# Tuning a minibinder against a DUF4275 family protein

The target, a DUF4275 family protein from Paenibacillaceae: MESLSVRLEIEELIKEFSINRKEMFEVRKDQWKTILDHIEKHFLHKTHYTQDLHWGWNRLQEPYYALRFIEQPYKSIKEIIKDEFIWFIAEDHNDKMWVYEGEKNIIFDKIIPELYHLDEYFLVSKKYEWLVCEDHHEIVHFSGEGIIHQAKKFELENESKIIK

The starting design, a 78-residue minibinder: GVEELRELIKKVKESPLFKKFAEELGLSEEEVEAYFEKILKVYEKYGTPPGVHELGDPRIYKRILRFIYYIERRLERQ

Predicted starting complex, target first:
């Protein structure tokens, strides 16, 4: 049986929770390449394709950092990210990436927890200053000096939530 | 605690979505139930729900844990 589309699940959640466009929306398709190209340029070694974000956590430019959490990672990631609005890039089957802009709280409170088909996803600063990725092993990768600082601060303050 | 997780898993198995979820994983319901038992054993041993790294096949366990918590969130809204 085919897996359900992550995009369809997101669109259903947007309807269910009455999430308006000011809170979250799918970025226009003609803007996806630009956004994904900027992500690749700022954070990944040598890539030419949007599908190269698949397992992109293996190709992060320095500096990078990784953490593993005892609880579901989104709970801790929400506290680490300080931005109000972010890019949310959700991986679907066949390495398709769906690009959304949204409020951090909407994404972490109403979207990610409801997507049980979601394996990997990226969260990116709209200014391309940081990137966070949860991979399919539940390892969370951080790229960008500022977010790494916040991740290390969270780790020190919340040692009981971190898997060493 | 672990008894709360055990009760939640019972409700997950009663969900009309459970059969379809197992089919989407390419597993029988019995195979998914075996994963539930391993999750419970890890919780009993360590006092916390497991991370997927402790359970072997991380992609399968990640989806199972997400489904369990998805059902929990839906039940809390009722």
């Amino acid at each position: 049986m085919e897996s359900l589309s992550v995009r369809l699940e997101i669109e259903e959640l947007i309807k269910e929770f009455s999430i308006n466009r000011k809170e979250m929306f799918e970025v226009r398709k003609d803007q996806w390449k630009t956004i994904l190209d900027h992500i690749e340029k700022h954070f990944l070694h040598k890539t030419h394709y949007t599908q190269d974000l698949h397992w992109g956590w293996n190709r992060l430019q320095e500096p990078y950092y990784a953490l593993r959490f005892i609880e579901q990672p989104y709970k801790s990631i929400k506290e680490i990210i300080k931005d109000e609005f972010i890019w949310f890039i959700a991986e679907d089957h066949n390495d398709k990436m769906w690009v959304y802009e949204g409020e951090k709280n909407i994404i972490f409170d109403k979207i990610i927890p409801e997507l049980y088909h979601l394996d990997e996803y990226f969260l990116v600063s709209k200014k391309y200053e940081w990137l966070v990725c949860e991979d399919h092993h539940e390892i969370v990768h951080f790229s960008g000096e500022g977010i790494i600082h916040q991740a290390k601060k969270f780790e020190l303050e919340n040692e009981s939530k971190i898997i060493k | 605690g672990v008894e709360e997780l055990r009760e939640l898993i019972k409700k997950v198995k009663e969900s009309p979505l459970f059969k379809k979820f197992a089919e989407e994983l390419g597993l029988s319901e019995e195979e998914v139930e075996a994963y539930f038992e391993k999750i419970l054993k890890v919780y009993e041993k360590y006092g916390t729900p497991p991370g997927v790294h402790e359970l072997g096949d991380p992609r399968i366990y990640k989806r199972i844990l997400r489904f369990i918590y998805y059902i929990e969130r839906r039940l809390e809204r009722q």

The site includes the target's acidic E114, D119, E134 and E138, and loops bearing I70, Y116 and H136. The binder meets it mainly with helix 4, joined by helix 2 and a loop. Nothing here is measured in a lab: both the structures and the outcomes are computer predictions. Each step mutates the best design so far, called the reference.

## Helix 4 and the preceding loop

Loop residue V52 rests on target H137 and E138. In helix 4, R63 pairs with target D119, and R77 meets target F17 and E114. What does V52R/R63E/R77W do?

Predicted affinity is far lower, and no reliable pose emerges. E63 may repel target D119, but any of the three mutations could be responsible.

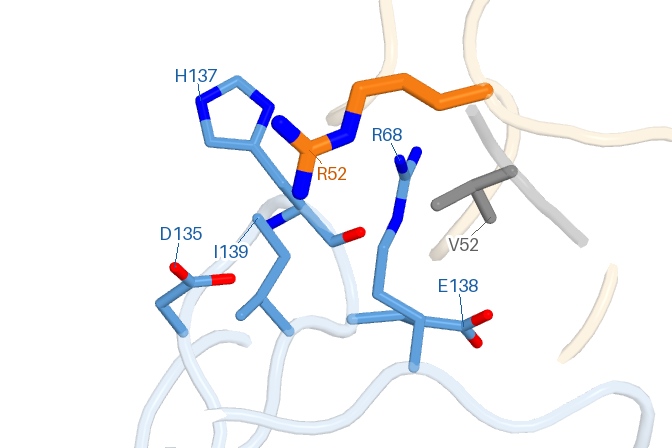
V52R overlaid on the earlier pose near target H137 and E138, with the old side chain gray, the new one orange and target residues blue. Here and below, any dashes link polar atoms that lie close in one sampled model; the description keeps to bonds found in a majority of the models.

The loop's P49 only grazes target I70. How does P49E fare?

It scores below the reference and cannot be placed with confidence. So faint a contact explains little, though proline's rigidity may help shape the loop.

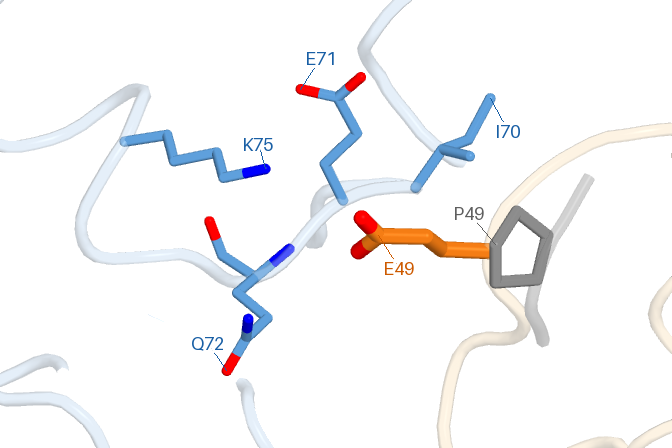
P49E overlaid on the earlier pose near target I70 and E71.

E23 in helix 2 brushes target M1. K62 in helix 4 pairs with target E134 and hydrogen-bonds to the backbone of target D119 and D135. What follows from E23D/K62R?

Predicted affinity increases, making this the reference. D23 remains peripheral, while R62 forms salt bridges with both target D119 and E134, and binder R63 gives up its own to D119. Arginine's broad charged tip plausibly suits this acidic cluster, although the mutations are not tested separately.

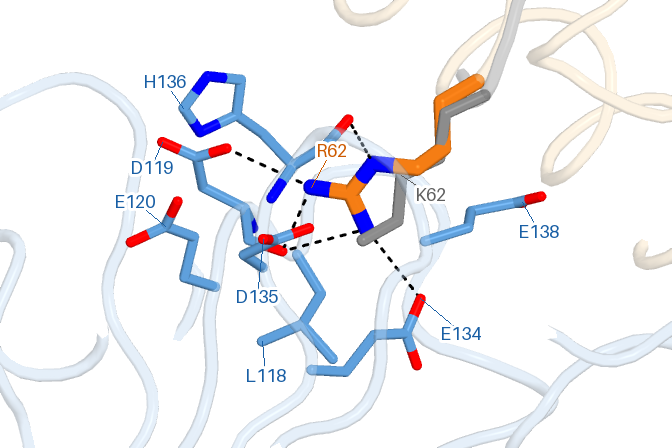
K62R among target D119, E134, H136 and E138.

One turn beyond that arginine, R66 lies against target Y116 and pairs with target E134. What if both change, in R62Y/R66L?

The variant underperforms badly in silico, with no dependable pose. Removing two positive charges from an acidic surface is a likely cause.

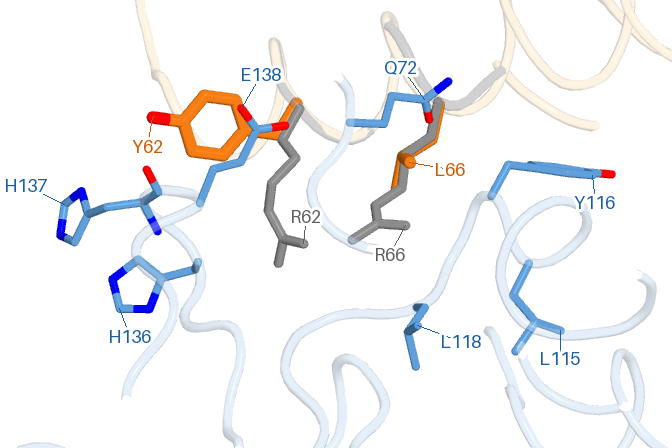
R62Y/R66L overlaid on the earlier pose near target Y116, H136 and E138.

E54, in the loop, makes no lasting contact with the target. Does E54K matter?

Predicted affinity is higher, and the mutation is kept. K54 has no steady partner either, but binder R66 trades target E134 for the backbone of target I112 and L115. The benefit may be indirect, perhaps a better charge match with the site.

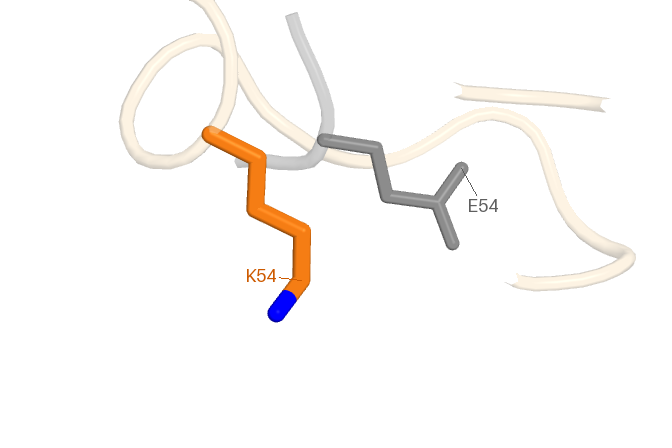
E54K, with no target residue near enough to draw.

## Around target Y116, E114 and R68

F67 in helix 4 leans on target Y116. What happens with F67G?

Predicted affinity decreases sharply, and the pose becomes uncertain. Glycine removes the aromatic packing and tends to loosen helices, so both effects may contribute.

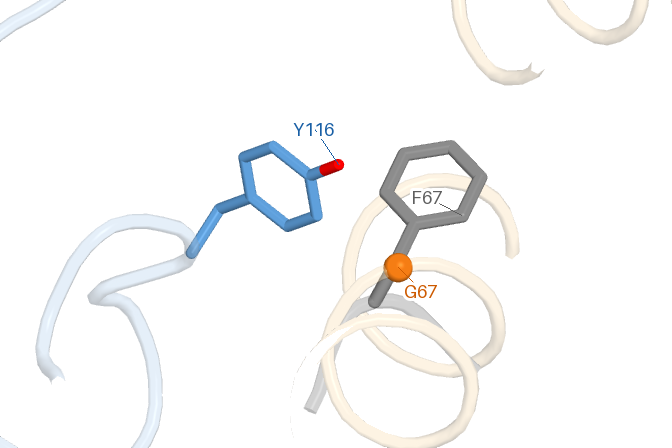
F67G beside target Y116.

Further along the helix, R74 forms salt bridges with target E16 and E114. How does R74E compare?

It scores far below the reference, without a trustworthy pose. A negative charge facing two glutamates probably turns attraction into repulsion.

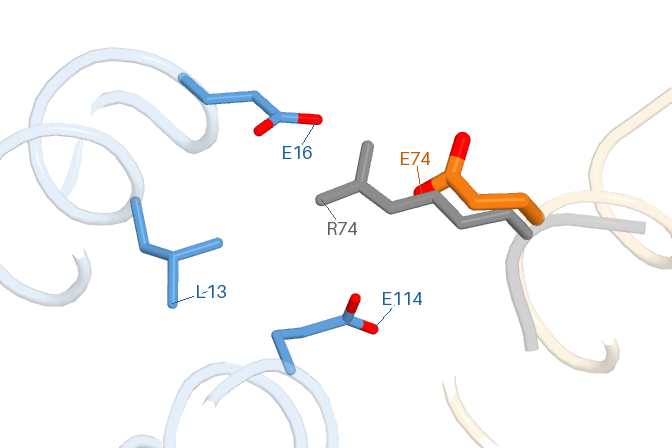
R74E near target L13, E16 and E114.

Back in the loop, H53 sits against target R68. What comes of H53R?

Predicted affinity is about the same, so H53 stays. R53 touches target H137 instead, apparently an even exchange.

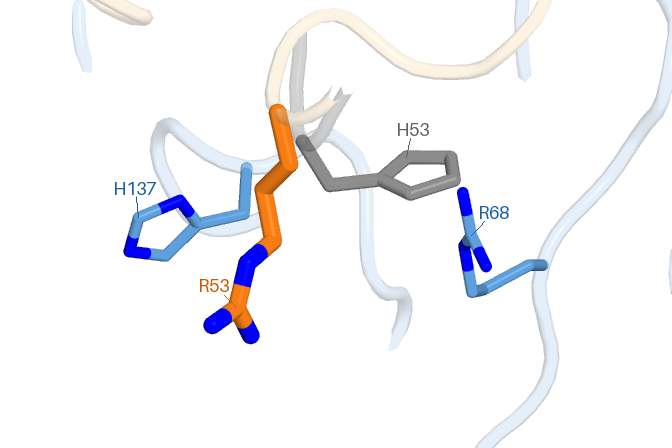
H53R with target R68 and H137.

In helix 4, Y69 contacts target Q72, and Y70 lies across target E114 and Y116. Where does Y69D/Y70R lead?

Predicted affinity is much lower, and the binder finds no convincing placement. Charged side chains may be poor substitutes for the rings' packing, though their separate effects are unknown.

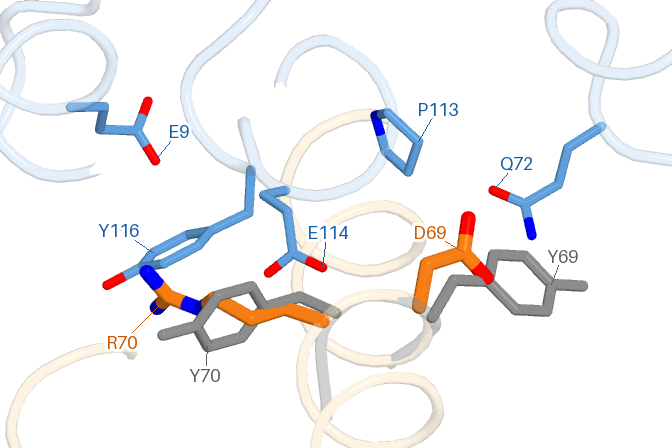
Y69D/Y70R overlaid on the earlier pose near target Q72, E114 and Y116.

Binder R66 hydrogen-bonds to the backbone of target I112 and L115 while resting on target Y116 and L118. What is the effect of R66M alone?

It underperforms heavily in silico, leaving the pose unresolved. Methionine is long and flexible but has no charge or side-chain hydrogen-bond donor, which suggests that packing alone is insufficient here.

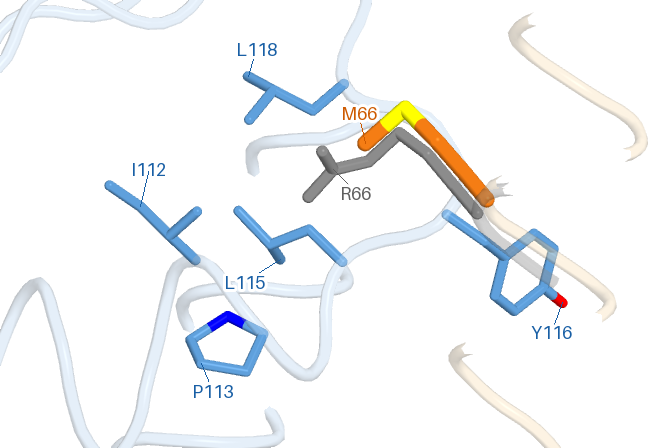
R66M among target I112, L115, Y116 and L118.

## Around target Q72, E138 and D119

P50 in the loop has no steady partner, and L65 in helix 4 just reaches target E138. What does P50Y/L65R bring?

Predicted affinity increases greatly, giving a new reference. Y50 settles against target E71, Q72 and E138, and R65 pairs with that same E138. Binder V52 loses its contacts, while binder T48 and G51 gain hydrogen bonds to the target's I70 backbone and R68, respectively. A better seated loop may explain the gain, but neither mutation is isolated.

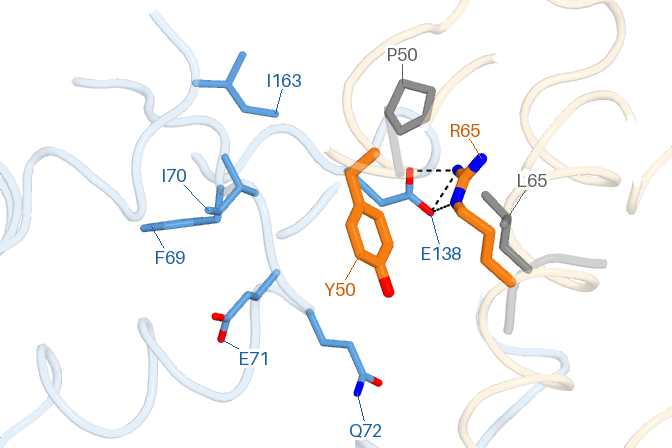
P50Y/L65R near target I70, E71, Q72 and E138.

R59, early in helix 4, pairs with target D119 and E120 and hydrogen-bonds to target H136. How does R59E turn out?

The variant scores below the reference. E59 holds no stable contact, presumably because the target's acids repel it.

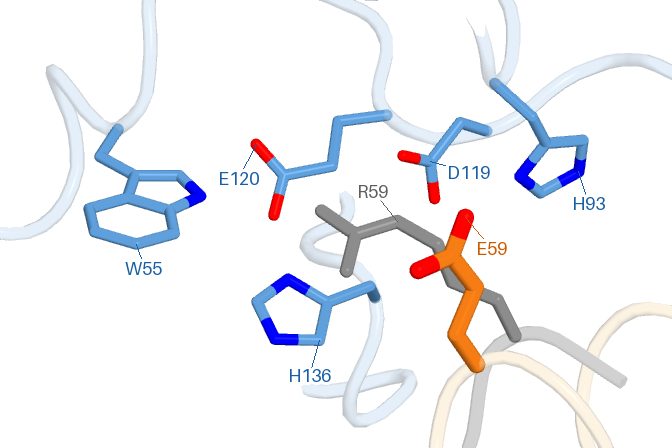
R59E near target D119, E120 and H136.

Binder Y50 and R65 both meet target E138, while Y50 and Y69 touch target Q72. What about Y50P/R65L/Y69E?

Predicted affinity is far lower. E69 gains hydrogen bonds to target Q72 and Y74 and a salt bridge to target K75, but P50 disengages, L65 cannot form a salt bridge, and binder T48 and G51 lose their bonds. These losses seem to outweigh the new polar contacts.

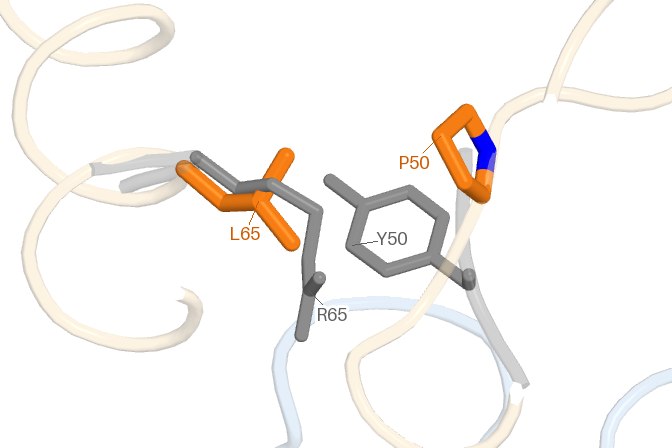
Y50P/R65L with the old binder overlaid on the new pose and no target residue near enough to draw.

## Where helices 2 and 4 meet the target

The loop's T48 holds target I70. In helix 4, R62 bridges target E134 and E138, and R73 bonds to target E114 and the backbone of target D109. What does T48S/R62F/R73K change?

Predicted affinity decreases. S48 preserves its contacts, whereas F62 and K73 still pack but lose the arginines' salt bridges and backbone hydrogen bonds. Those two positions are therefore the likelier causes.

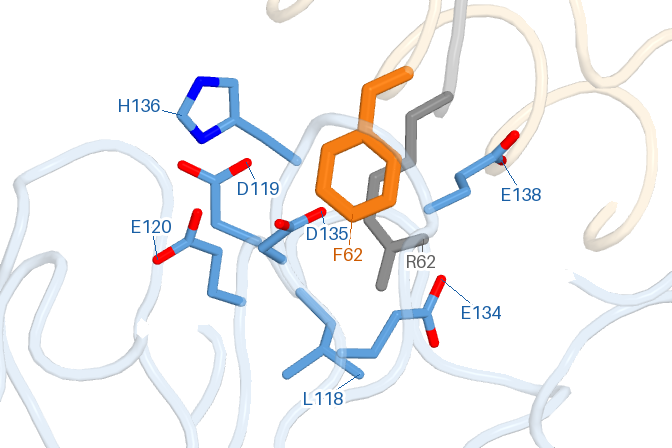
R62F among target D119, E134, H136 and E138.

E24 in helix 2 hydrogen-bonds to target H117, and binder R66 still reaches the backbone of target I112 and L115. How does E24L/R66H do?

It underperforms in silico. L24 merely skims target L4 and Y116. H66 stays on target Y116 and bonds to target E138, but seems too short to reach the backbone. Either mutation could account for the drop.

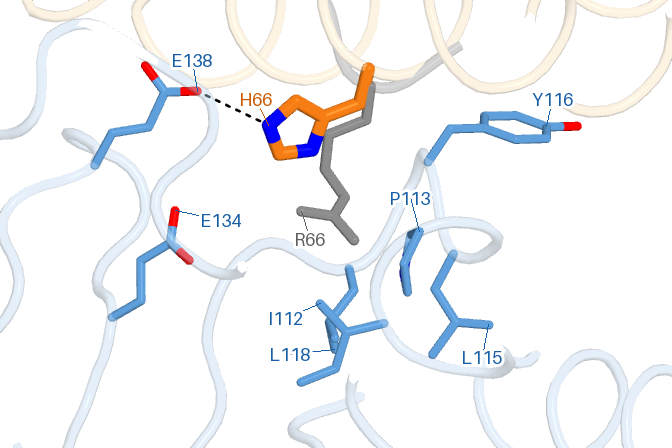
R66H near target I112, L115, Y116 and E138.

F21, also in helix 2, presses on target Y116. What results from F21V?

Predicted affinity is lower. V21 still touches that tyrosine, but binder E24 loses its hydrogen bond to target H117, and some loop contacts go too. The smaller side chain may shift how the binder sits.

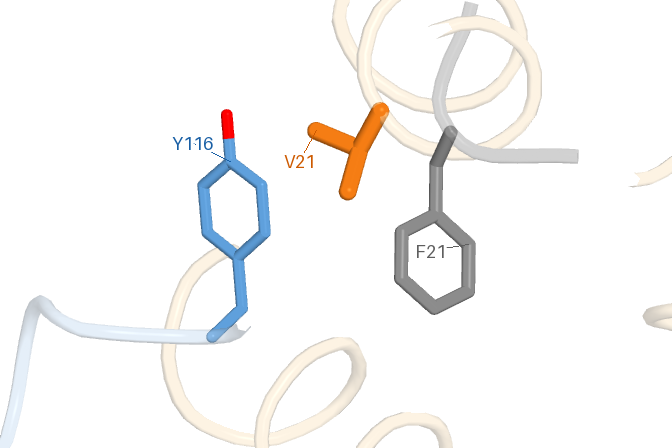
F21V beside target Y116.

In helix 4, R63 pairs with target D119, R65 pairs with target E138, and Y70 covers target E114 and Y116. Where does R63K/R65L/Y70F land?

It scores above the reference and replaces it. K63 and F70 retain their predecessors' contacts. L65 leaves the interface, while binder K54 now pairs with target E138 and bonds to the backbone of target H136. K54 may thus compensate for R65, though no single mutation can take the credit.

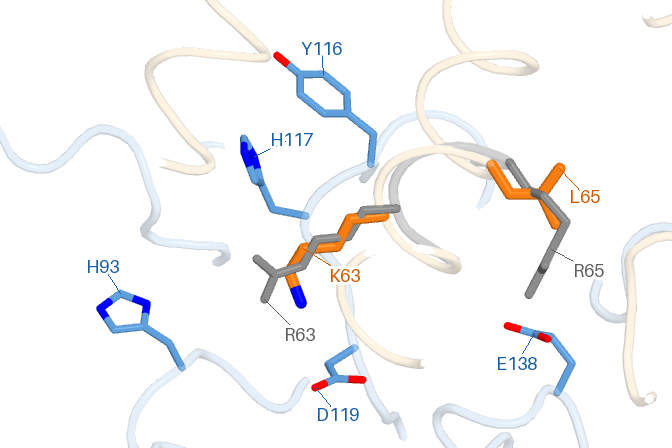
R63K/R65L near target H117, D119 and E138.

## The whole interface

The best design overall carries E23D/P50Y/E54K/K62R/R63K/Y70F. Its modelled interface is confident, and its predicted affinity is far higher than the starting design's.

Its sequence: GVEELRELIKKVKESPLFKKFADELGLSEEEVEAYFEKILKVYEKYGTPYGVHKLGDPRIYRKILRFIYFIERRLERQ

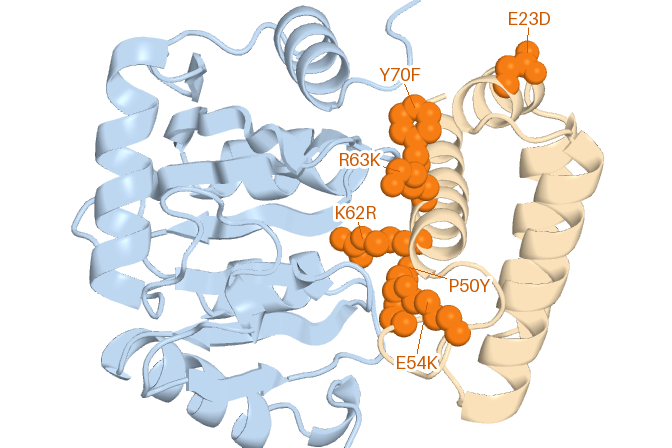
The final complex, with the target pale blue, the binder pale orange and side chains that differ from the start as orange spheres.

The predictions favor a positively charged helix facing the target's acids. Single mutations support arginine at binder positions 59, 66 and 74, with R66 also bonding to the target's backbone. Combined mutations suggest arginine at 62 and 73, and either lysine or arginine at 63.

Around target Y116, they favor aromatic rings: phenylalanine at binder positions 21 and 67, and phenylalanine or tyrosine at 70. In the binder's loop they favor lysine at 54 and probably tyrosine at 50, since the best design keeps Y50 without R65. They disfavor acids facing target D119 or E114, smaller residues in place of the rings on target Y116, and replacements for the central arginines that offer only packing.